The target was a PorT family protein.

Target sequence: MKTKNIFLSIITLMFFTSTSLFGQFNIRGGLNLAKISSSDKSIELKSNPGIQLGFGYELDLGSNLSFRPSLLYSQKGAKVSENNMTSNSRTNYLELPMDVHIRFGDADDNRLGIYAGPYVGFLLSATTDDANVKDLYKSTEYGFNAGLTYDIYMITVGLNYGAGLSNVADDTDIGDIEIKNQNLSLIGIFNF

Starting minibinder: DAEEITRTFLRDFARVYIEAYNEREYIKRLYGPPSEARHRVLRAHDARARAIFRAMFAEFLAAL

Predicted starting complex, target first:
């Protein structure tokens, strides 16, 4: 099937689903400040800036409540400082957050909101100072997101915190060390 | 050229969004406090604006 036919199918689905009573298509972008928590306190871990991009669908559940599954490309990682040397660790994920979102106020006005939900992530690539280190990481990770939002007409701005619950280290030679993703994000969502 | 297509889309999209937002705010000033009549007019306005944004996004994706 040609790439153009796939795009036409997506466009048709977007028109059809976006005019239904079931929900609204959205696109999402954001800036990540990602880092890793470590059980080894001798290693200094600092934030590593990155981006996220993706799309999702917001299902209206009534009473200012919605369910917002999304599919994101999300850049995570950390900067690692040891002996005055800093290494740039980058892990890129295909992420599936599944958020329940509550908004406060009249739907015709700008509204504050809060959301929370689990996420699962699938590792697409990993580098340390441009060297491929994907083998040092597990192929999947999971955790929990929570955030605050403000709706401005068809745009939602948000502050997101993601806390990884799974150990992302795949190198058993380091033994007892667990590392987990942490991610603070500033996000923008356009709601069609 | 994908860069030019994207730049043109963002410029046009931003223009249409600002126009739709300003019209929406004008409707709110005209009708005053929240009411069923205001809600119906805003809903109709938002539906028309959303259709335009969907069409613009679809054209953008087709041009890439």
């Amino acid at each position: 099937m040609k790439t153009k036919n796939i795009f036409l199918s997506i466009i048709t689905l977007m028109f059809f689903t976006s005019t239904s009573l079931f929900g609204q298509f959205n696109i999402r972008g954001g800036l990540n400040l990602a880092k890793i928590s470590s059980s080894d306190k001798s290693i200094e871990l600092k934030s590593n800036p990155g981006i996220q991009l993706g799309f999702g669908y917001e299902l209206d559940l009534g009473s200012n409540l919605s369910f917002r599954p999304s599919l994101l490309y999300s850049q995570k990682g950390a900067k690692v400082s040891e002996n005055n040397m800093t290494s740039n660790s980058r892990t890129n994920y295909l992420e599936l957050p599944m958020d329940v979102h509550i908004r406060f106020g009249d739907a015709d006005d700008n509204r504050l909101g809060i959301y929370a939900g689990p996420y699962v992530g699938f590792l697409l690539s990993a580098t340390t100072d441009d060297a491929n280190v994907k083998d040092l990481y597990k192929s999947t990770e999971y955790g929990f997101n929570a955030g605050l939002t403000y709706d401005i007409y068809m745009i939602t701005v948000g502050l997101n915190y993601g806390a990884g619950l799974s150990n992302v280290a795949d190198d058993t030679d380091i033994g007892d060390i667990e590392i987990k993703n942490q991610n603070l994000s500033l996000i923008g969502i356009f709601n069609f | 050229d994908a860069e030019e297509i994207t730049r043109t889309f963002l410029r046009d999209f931003a223009r249409v969004y600002i126009e739709a937002y300003n019209e929406r705010e004008y409707i709110k000033r005209l009708y005053g406090p929240p009411s069923e009549a205001r809600h119906r007019v805003l809903r109709a306005h938002d539906a028309r604006a959303r259709a335009i944004f969907r069409a613009m996004f679809a054209e953008f994706l087709a041009a890439l």

All structures and binding outcomes here were computed, not measured in the lab.

In trial 1, the A58->M variant was predicted to bind more tightly than the starting design and became the incumbent, the design that subsequent edits were built on. Alanine, on the binder's second helix, had made no lasting contact, whereas methionine reached target L8, I11, T12 and F15. The longer nonpolar side chain probably helped by covering this largely hydrophobic face of a target helix.

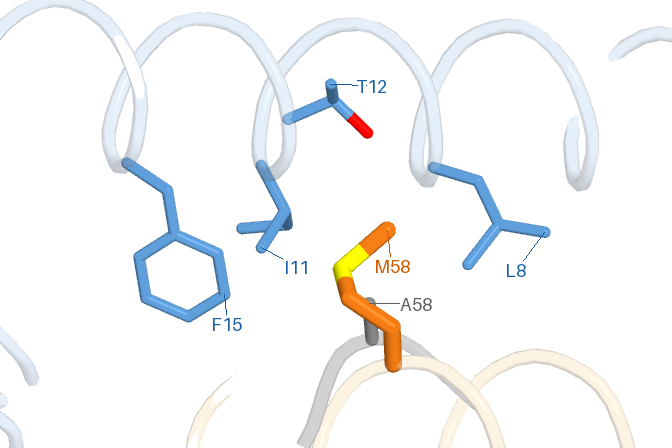
A58->M beside target L8, I11, T12 and F15, with the old side chain gray, the new one orange and target residues blue. These views use one predicted model apiece and draw its polar contacts as dashes; the discussion ignores those that don't recur across predictions.

For trial 2, F13->L with R54->N, the computed verdict was unfavorable. On the binder's first helix, F13 had rested against target F190, a contact leucine did not keep. On the second, R54 had lain against target F15 and F192 and hydrogen-bonded to the F192 backbone, while asparagine only grazed them. Both smaller side chains drew back from aromatic partners, so either could have contributed.

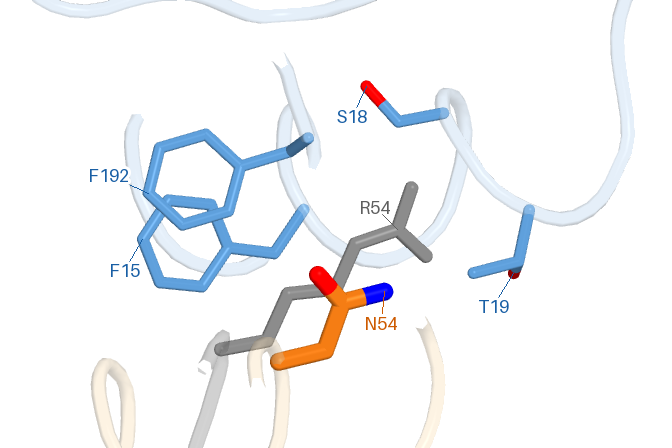
R54->N with target F15, S18, T19 and F192.

The A62->E mutant of trial 3 was expected to bind about as well as the incumbent and was not kept. This position, late in the second helix, held its backbone hydrogen bond to target K4, which needs no particular side chain. Glutamate added a contact with target L8, to no evident benefit.

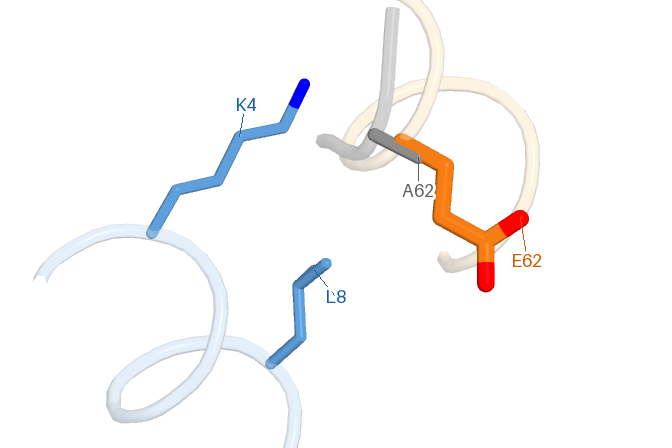
A62->E with target K4 and L8.

In trial 4, the prediction for L61->E was essentially no change, so leucine stayed. It had packed from the second helix against target F7, L8 and I11. Glutamate touched target L8 and S9 and hydrogen-bonded to S9 and T12. Elsewhere, polar contacts appeared, while binder F53 came away from target F190 and F192. The new bonds may have roughly paid for the lost packing.

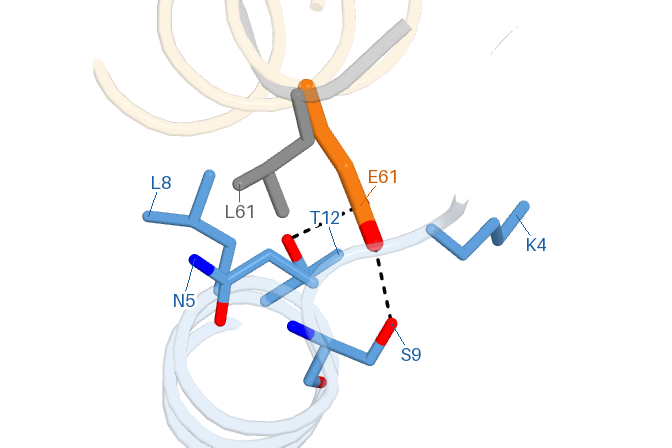
L61->E, with the old binder overlaid on the new pose, near target K4, N5, L8, S9 and T12.

Trial 5's Y17->F variant formed a complex modelled to be about as tight as the incumbent's, and was set aside. Tyrosine, on the first helix, had hydrogen-bonded to the backbone of target I152 and M154 and packed against Y153, M154, I155 and F190. Phenylalanine, lacking the hydroxyl, lost those bonds but still met target Y153, I155 and F190. That suggested the ring mattered more than the hydroxyl.

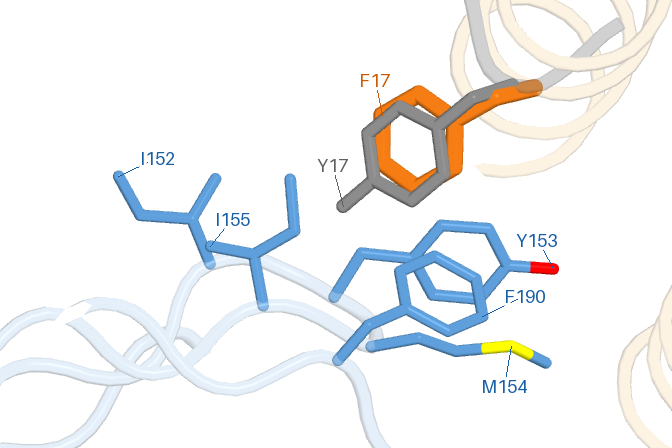
Y17->F with target I152, Y153, M154, I155 and F190.

For R50->I in trial 6, the predicted effect on binding was unfavorable. From the second helix, arginine had contacted target M154 and F192 and hydrogen-bonded to the F192 backbone. Isoleucine kept only M154. A short, branched hydrocarbon has neither arginine's reach nor its hydrogen-bond donors, which likely explained the loss.

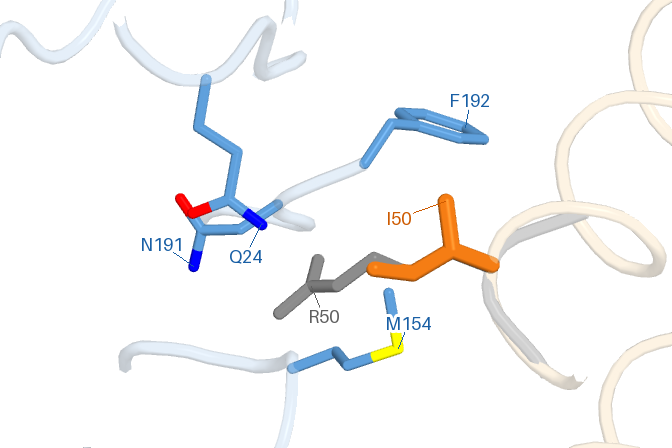
R50->I with target Q24, M154, N191 and F192.

Trial 7 combined Y17->F with L42->V, and the mutant was expected to roughly match the incumbent, which stayed. Position 17 again kept most of its packing without the hydrogen bonds, and valine on the second helix touched target D108 as leucine had. Target Y153 lost its contacts with binder D46 but gained a hydrogen bond from binder H45 and packing from A20, perhaps an even exchange.

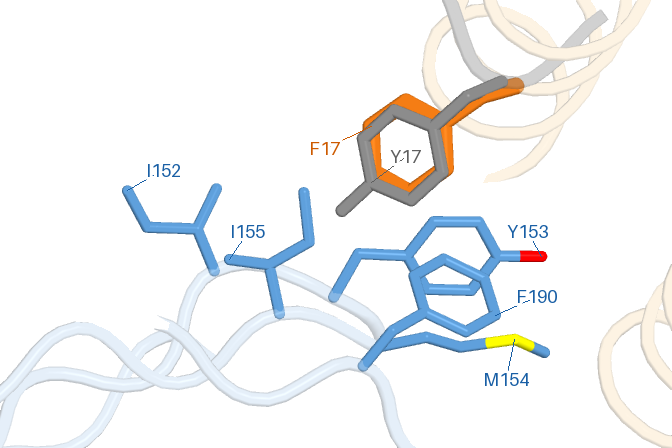
Y17->F among target I152, Y153, M154, I155 and F190.

The computed call for trial 8, Y21->E with F53->W, was a loss. On the first helix, Y21 had covered target I152 and Y153, and glutamate retained only Y153. On the second, tryptophan kept phenylalanine's contacts with target M154, F190 and F192 and added Y153. The cost could have come from a charge beside nonpolar surface or from the bulkier ring, but the edits were not tested apart.

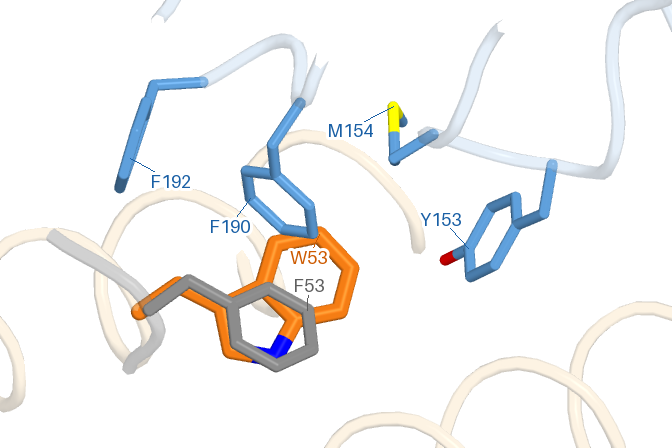
F53->W with target Y153, M154, F190 and F192.

In trial 9, the variant carrying Y17->K and F53->Y was predicted to bind far less tightly than the incumbent. Both original residues had packed against target M154 and F190. The variant could not be placed reliably on the target, so there were no new contacts to interpret. Bringing a charge and a hydroxyl into the same hydrophobic patch was one plausible cause.

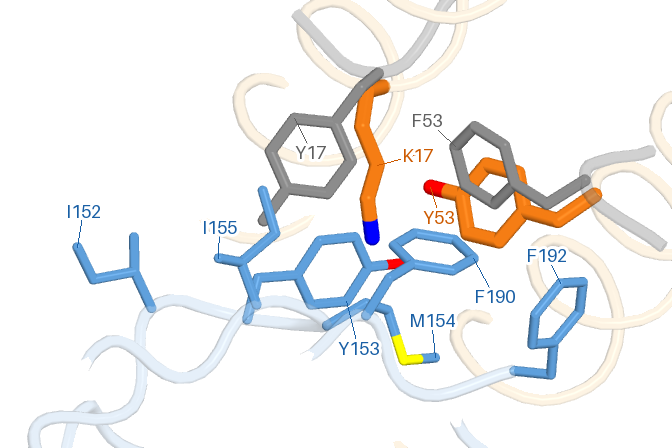
Y17->K and F53->Y with target I152, Y153, M154, I155, F190 and F192.

Trial 10 tested Y17->R, and the modelled verdict was unfavorable. Arginine hydrogen-bonded to the backbone of target I152 and Y153, but of tyrosine's packing partners it kept only I155. Phenylalanine had given up the bonds at no apparent cost, whereas arginine offered bonds without the ring and fell behind. Together they pointed to aromatic packing as this position's main job.

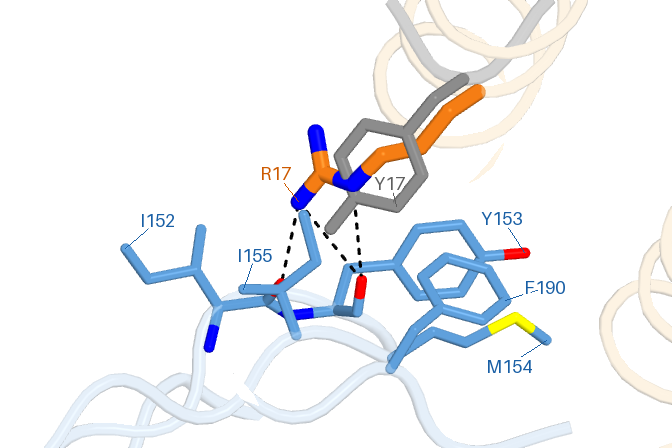
Y17->R with target I152, Y153, M154, I155 and F190.

With R54->N alone, trial 11's mutant was expected to bind less avidly than the incumbent. Asparagine still touched target F15 but lost both the packing and the backbone hydrogen bond to F192. Binder R50 and F53 also stopped packing against that residue, suggesting that the long arginine helped hold the end of the target chain in place. This edit could therefore account for trial 2's loss, leaving the effect of F13->L unknown.

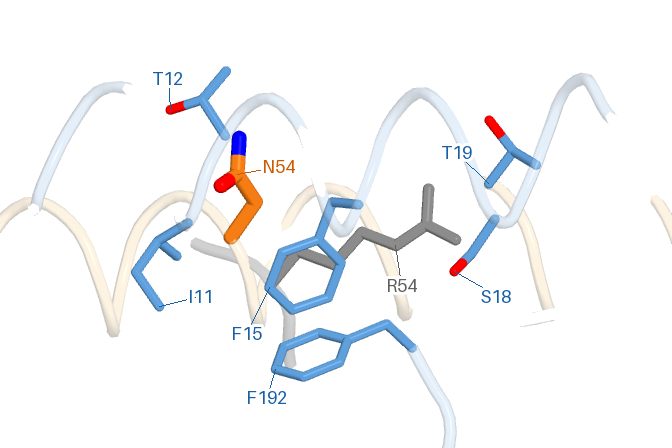
R54->N with target I11, T12, F15, S18, T19 and F192.

In trial 12, the predicted call for F53->L was a gain, and it joined A58->M in the incumbent. Leucine kept target M154 but gave up F190 and F192, while binder F13 gained a contact with target F192. Those contacts did not readily explain the improvement. A smaller hydrophobic residue may have let its neighbours settle better, consistent with the poor showing of the paired edits that placed tryptophan or tyrosine here.

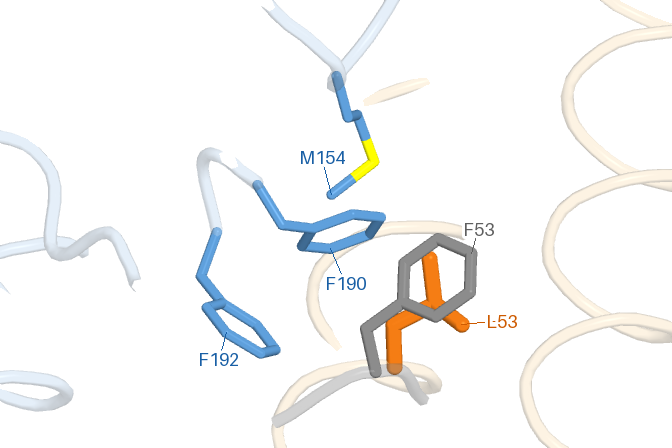
F53->L with target M154, F190 and F192.

The M58->S complex of trial 13 was computed to be about as tight as the new incumbent's, and methionine stayed. It had been resting on target T12 and F15, whereas serine only brushed F15 and F16. After trial 1, losing that packing so cheaply was surprising. Methionine had fewer partners in this incumbent and may have been contributing less by then.

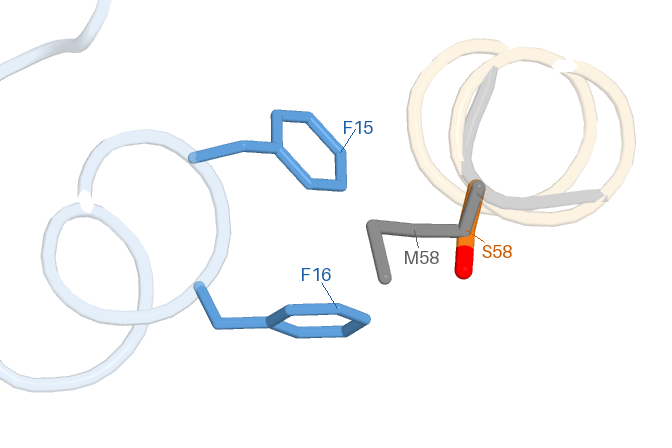
M58->S, with the old binder overlaid on the new pose, near target F15 and F16.

For trial 14, H45->F with M58->L, the predicted verdict was favorable, and both edits were carried forward. Position 45, on the second helix, only skimmed target Y153 before and after. Leucine at 58 kept target T12 and F15 and added I11. Elsewhere, binder Y21 regained its contact with target I152, and binder R24 its salt bridge to target D108. A better fit against the target helix was plausible, but neither edit could be credited alone.

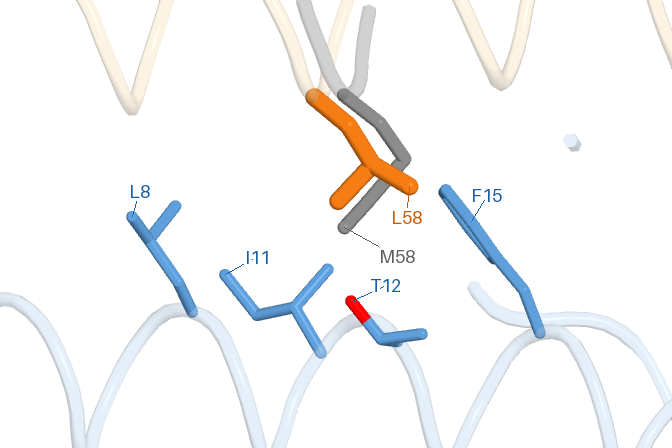
M58->L with target L8, I11, T12 and F15.

Trial 15's mutant, R38->A with L42->P, was expected to bind far less avidly than the incumbent. Early in the second helix, R38 had formed salt bridges with target D106 and D109, and L42 had leaned on target D108. Neither replacement held a contact, and binder R24 lost its salt bridge too. Removing a positive charge facing this acidic loop probably hurt, and proline may also have distorted the helix.

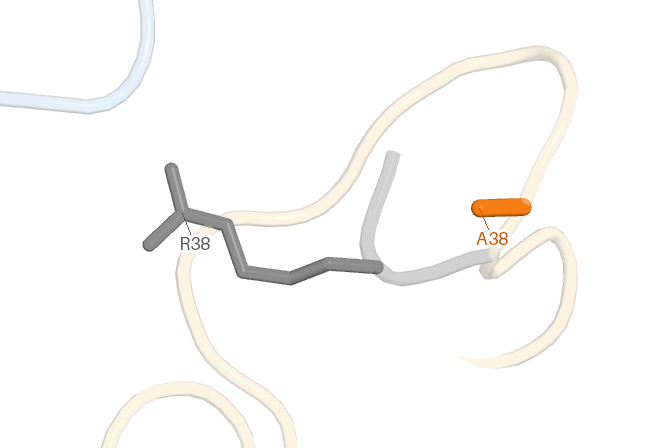
R38->A, with the old binder overlaid on the new pose and no target residue near enough to draw.

The modelled result for F13->W with L61->I in trial 16 was a loss. Tryptophan kept target F190 and F192 and added I27, while isoleucine kept target L8 but let go of I11. Binder F57 picked up target I11 and I27, so the contacts gave no clear explanation. Crowding by tryptophan or isoleucine's weaker preference for helices might have played a part.

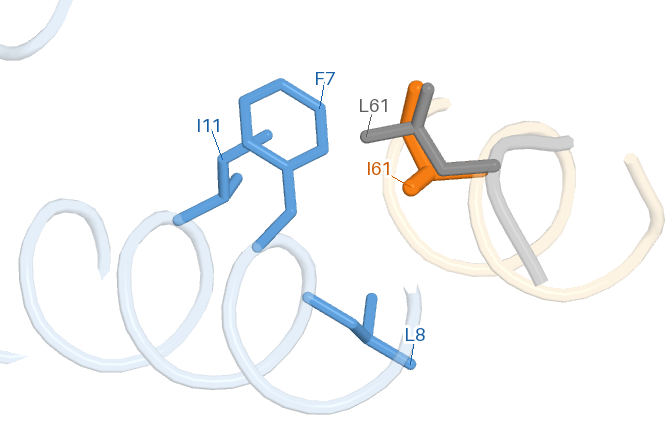
L61->I with target F7, L8 and I11.

In trial 17, the L64->M variant was predicted to bind about as tightly as the incumbent and was not adopted. Leucine, at the binder's C-terminus, had made a backbone hydrogen bond to target K4, which methionine scarcely reached. That bond seemed to matter little.

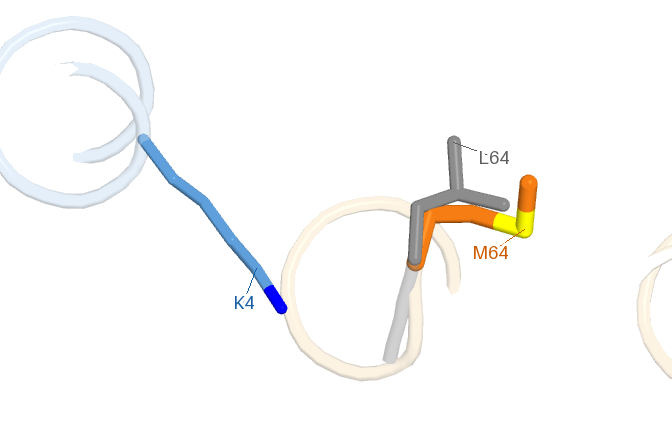
L64->M with target K4.

For A49->S in trial 18, the computed verdict was neutral, and alanine stayed. Both side chains made only glancing contact with target Y153 from the second helix, and the added hydroxyl found no hydrogen-bond partner on the target.

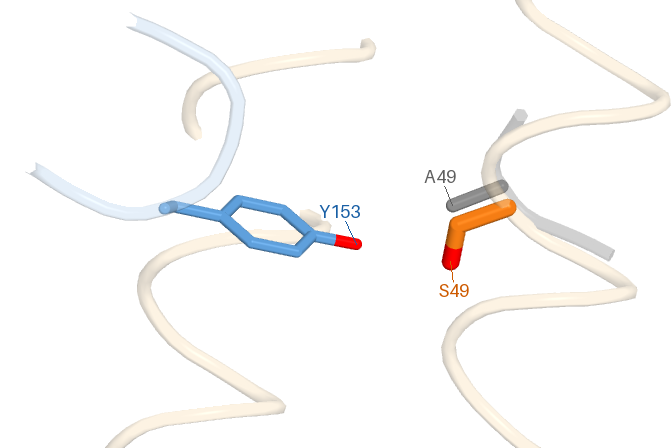
A49->S with target Y153.

The best design was the one from trial 14, carrying H45->F, F53->L and A58->L (by way of methionine). It was predicted to bind far better than the starting design, with a confidently modelled interface.

Final sequence: DAEEITRTFLRDFARVYIEAYNEREYIKRLYGPPSEARHRVLRAFDARARAILRAMFLEFLAAL

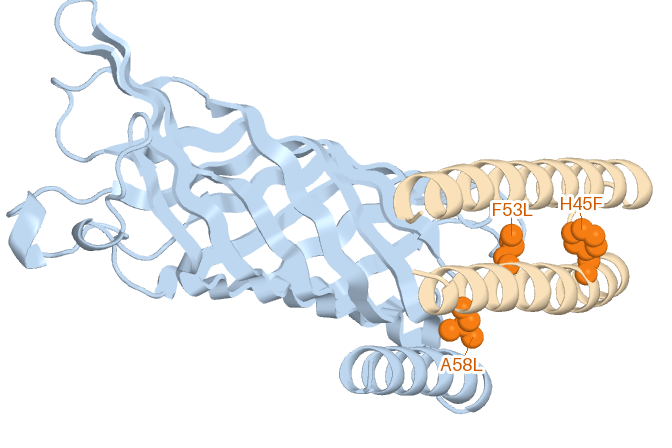
The whole final complex, with the target pale blue, the binder pale orange and side chains that differ from the start as orange spheres.

Overall, the predictions favored a binder that engaged three parts of this target. Against the hydrophobic patch around target I152 to I155, F190 and F192, they favored tyrosine or phenylalanine at binder position 17, a compact leucine at 53, and arginines at 50 and 54 long enough to both pack against and hydrogen-bond to target F192. Binder F13 and Y21 looked worth keeping, though each was changed only alongside another edit. At the acidic loop of target D106, D108 and D109, the best design presented positive charges from R24, K28 and R38. Along the target helix from L8 to F15, it used leucines at 58 and 61, although serine at 58 and glutamate at 61 were each tolerated.

The predictions argued against replacing the ring at binder position 17 with a positive charge, and against shortening R50 or R54. On the weaker evidence of paired edits, they also discouraged larger rings at 13 or 53, an acid at 21, and losing R38 while putting proline into the second helix.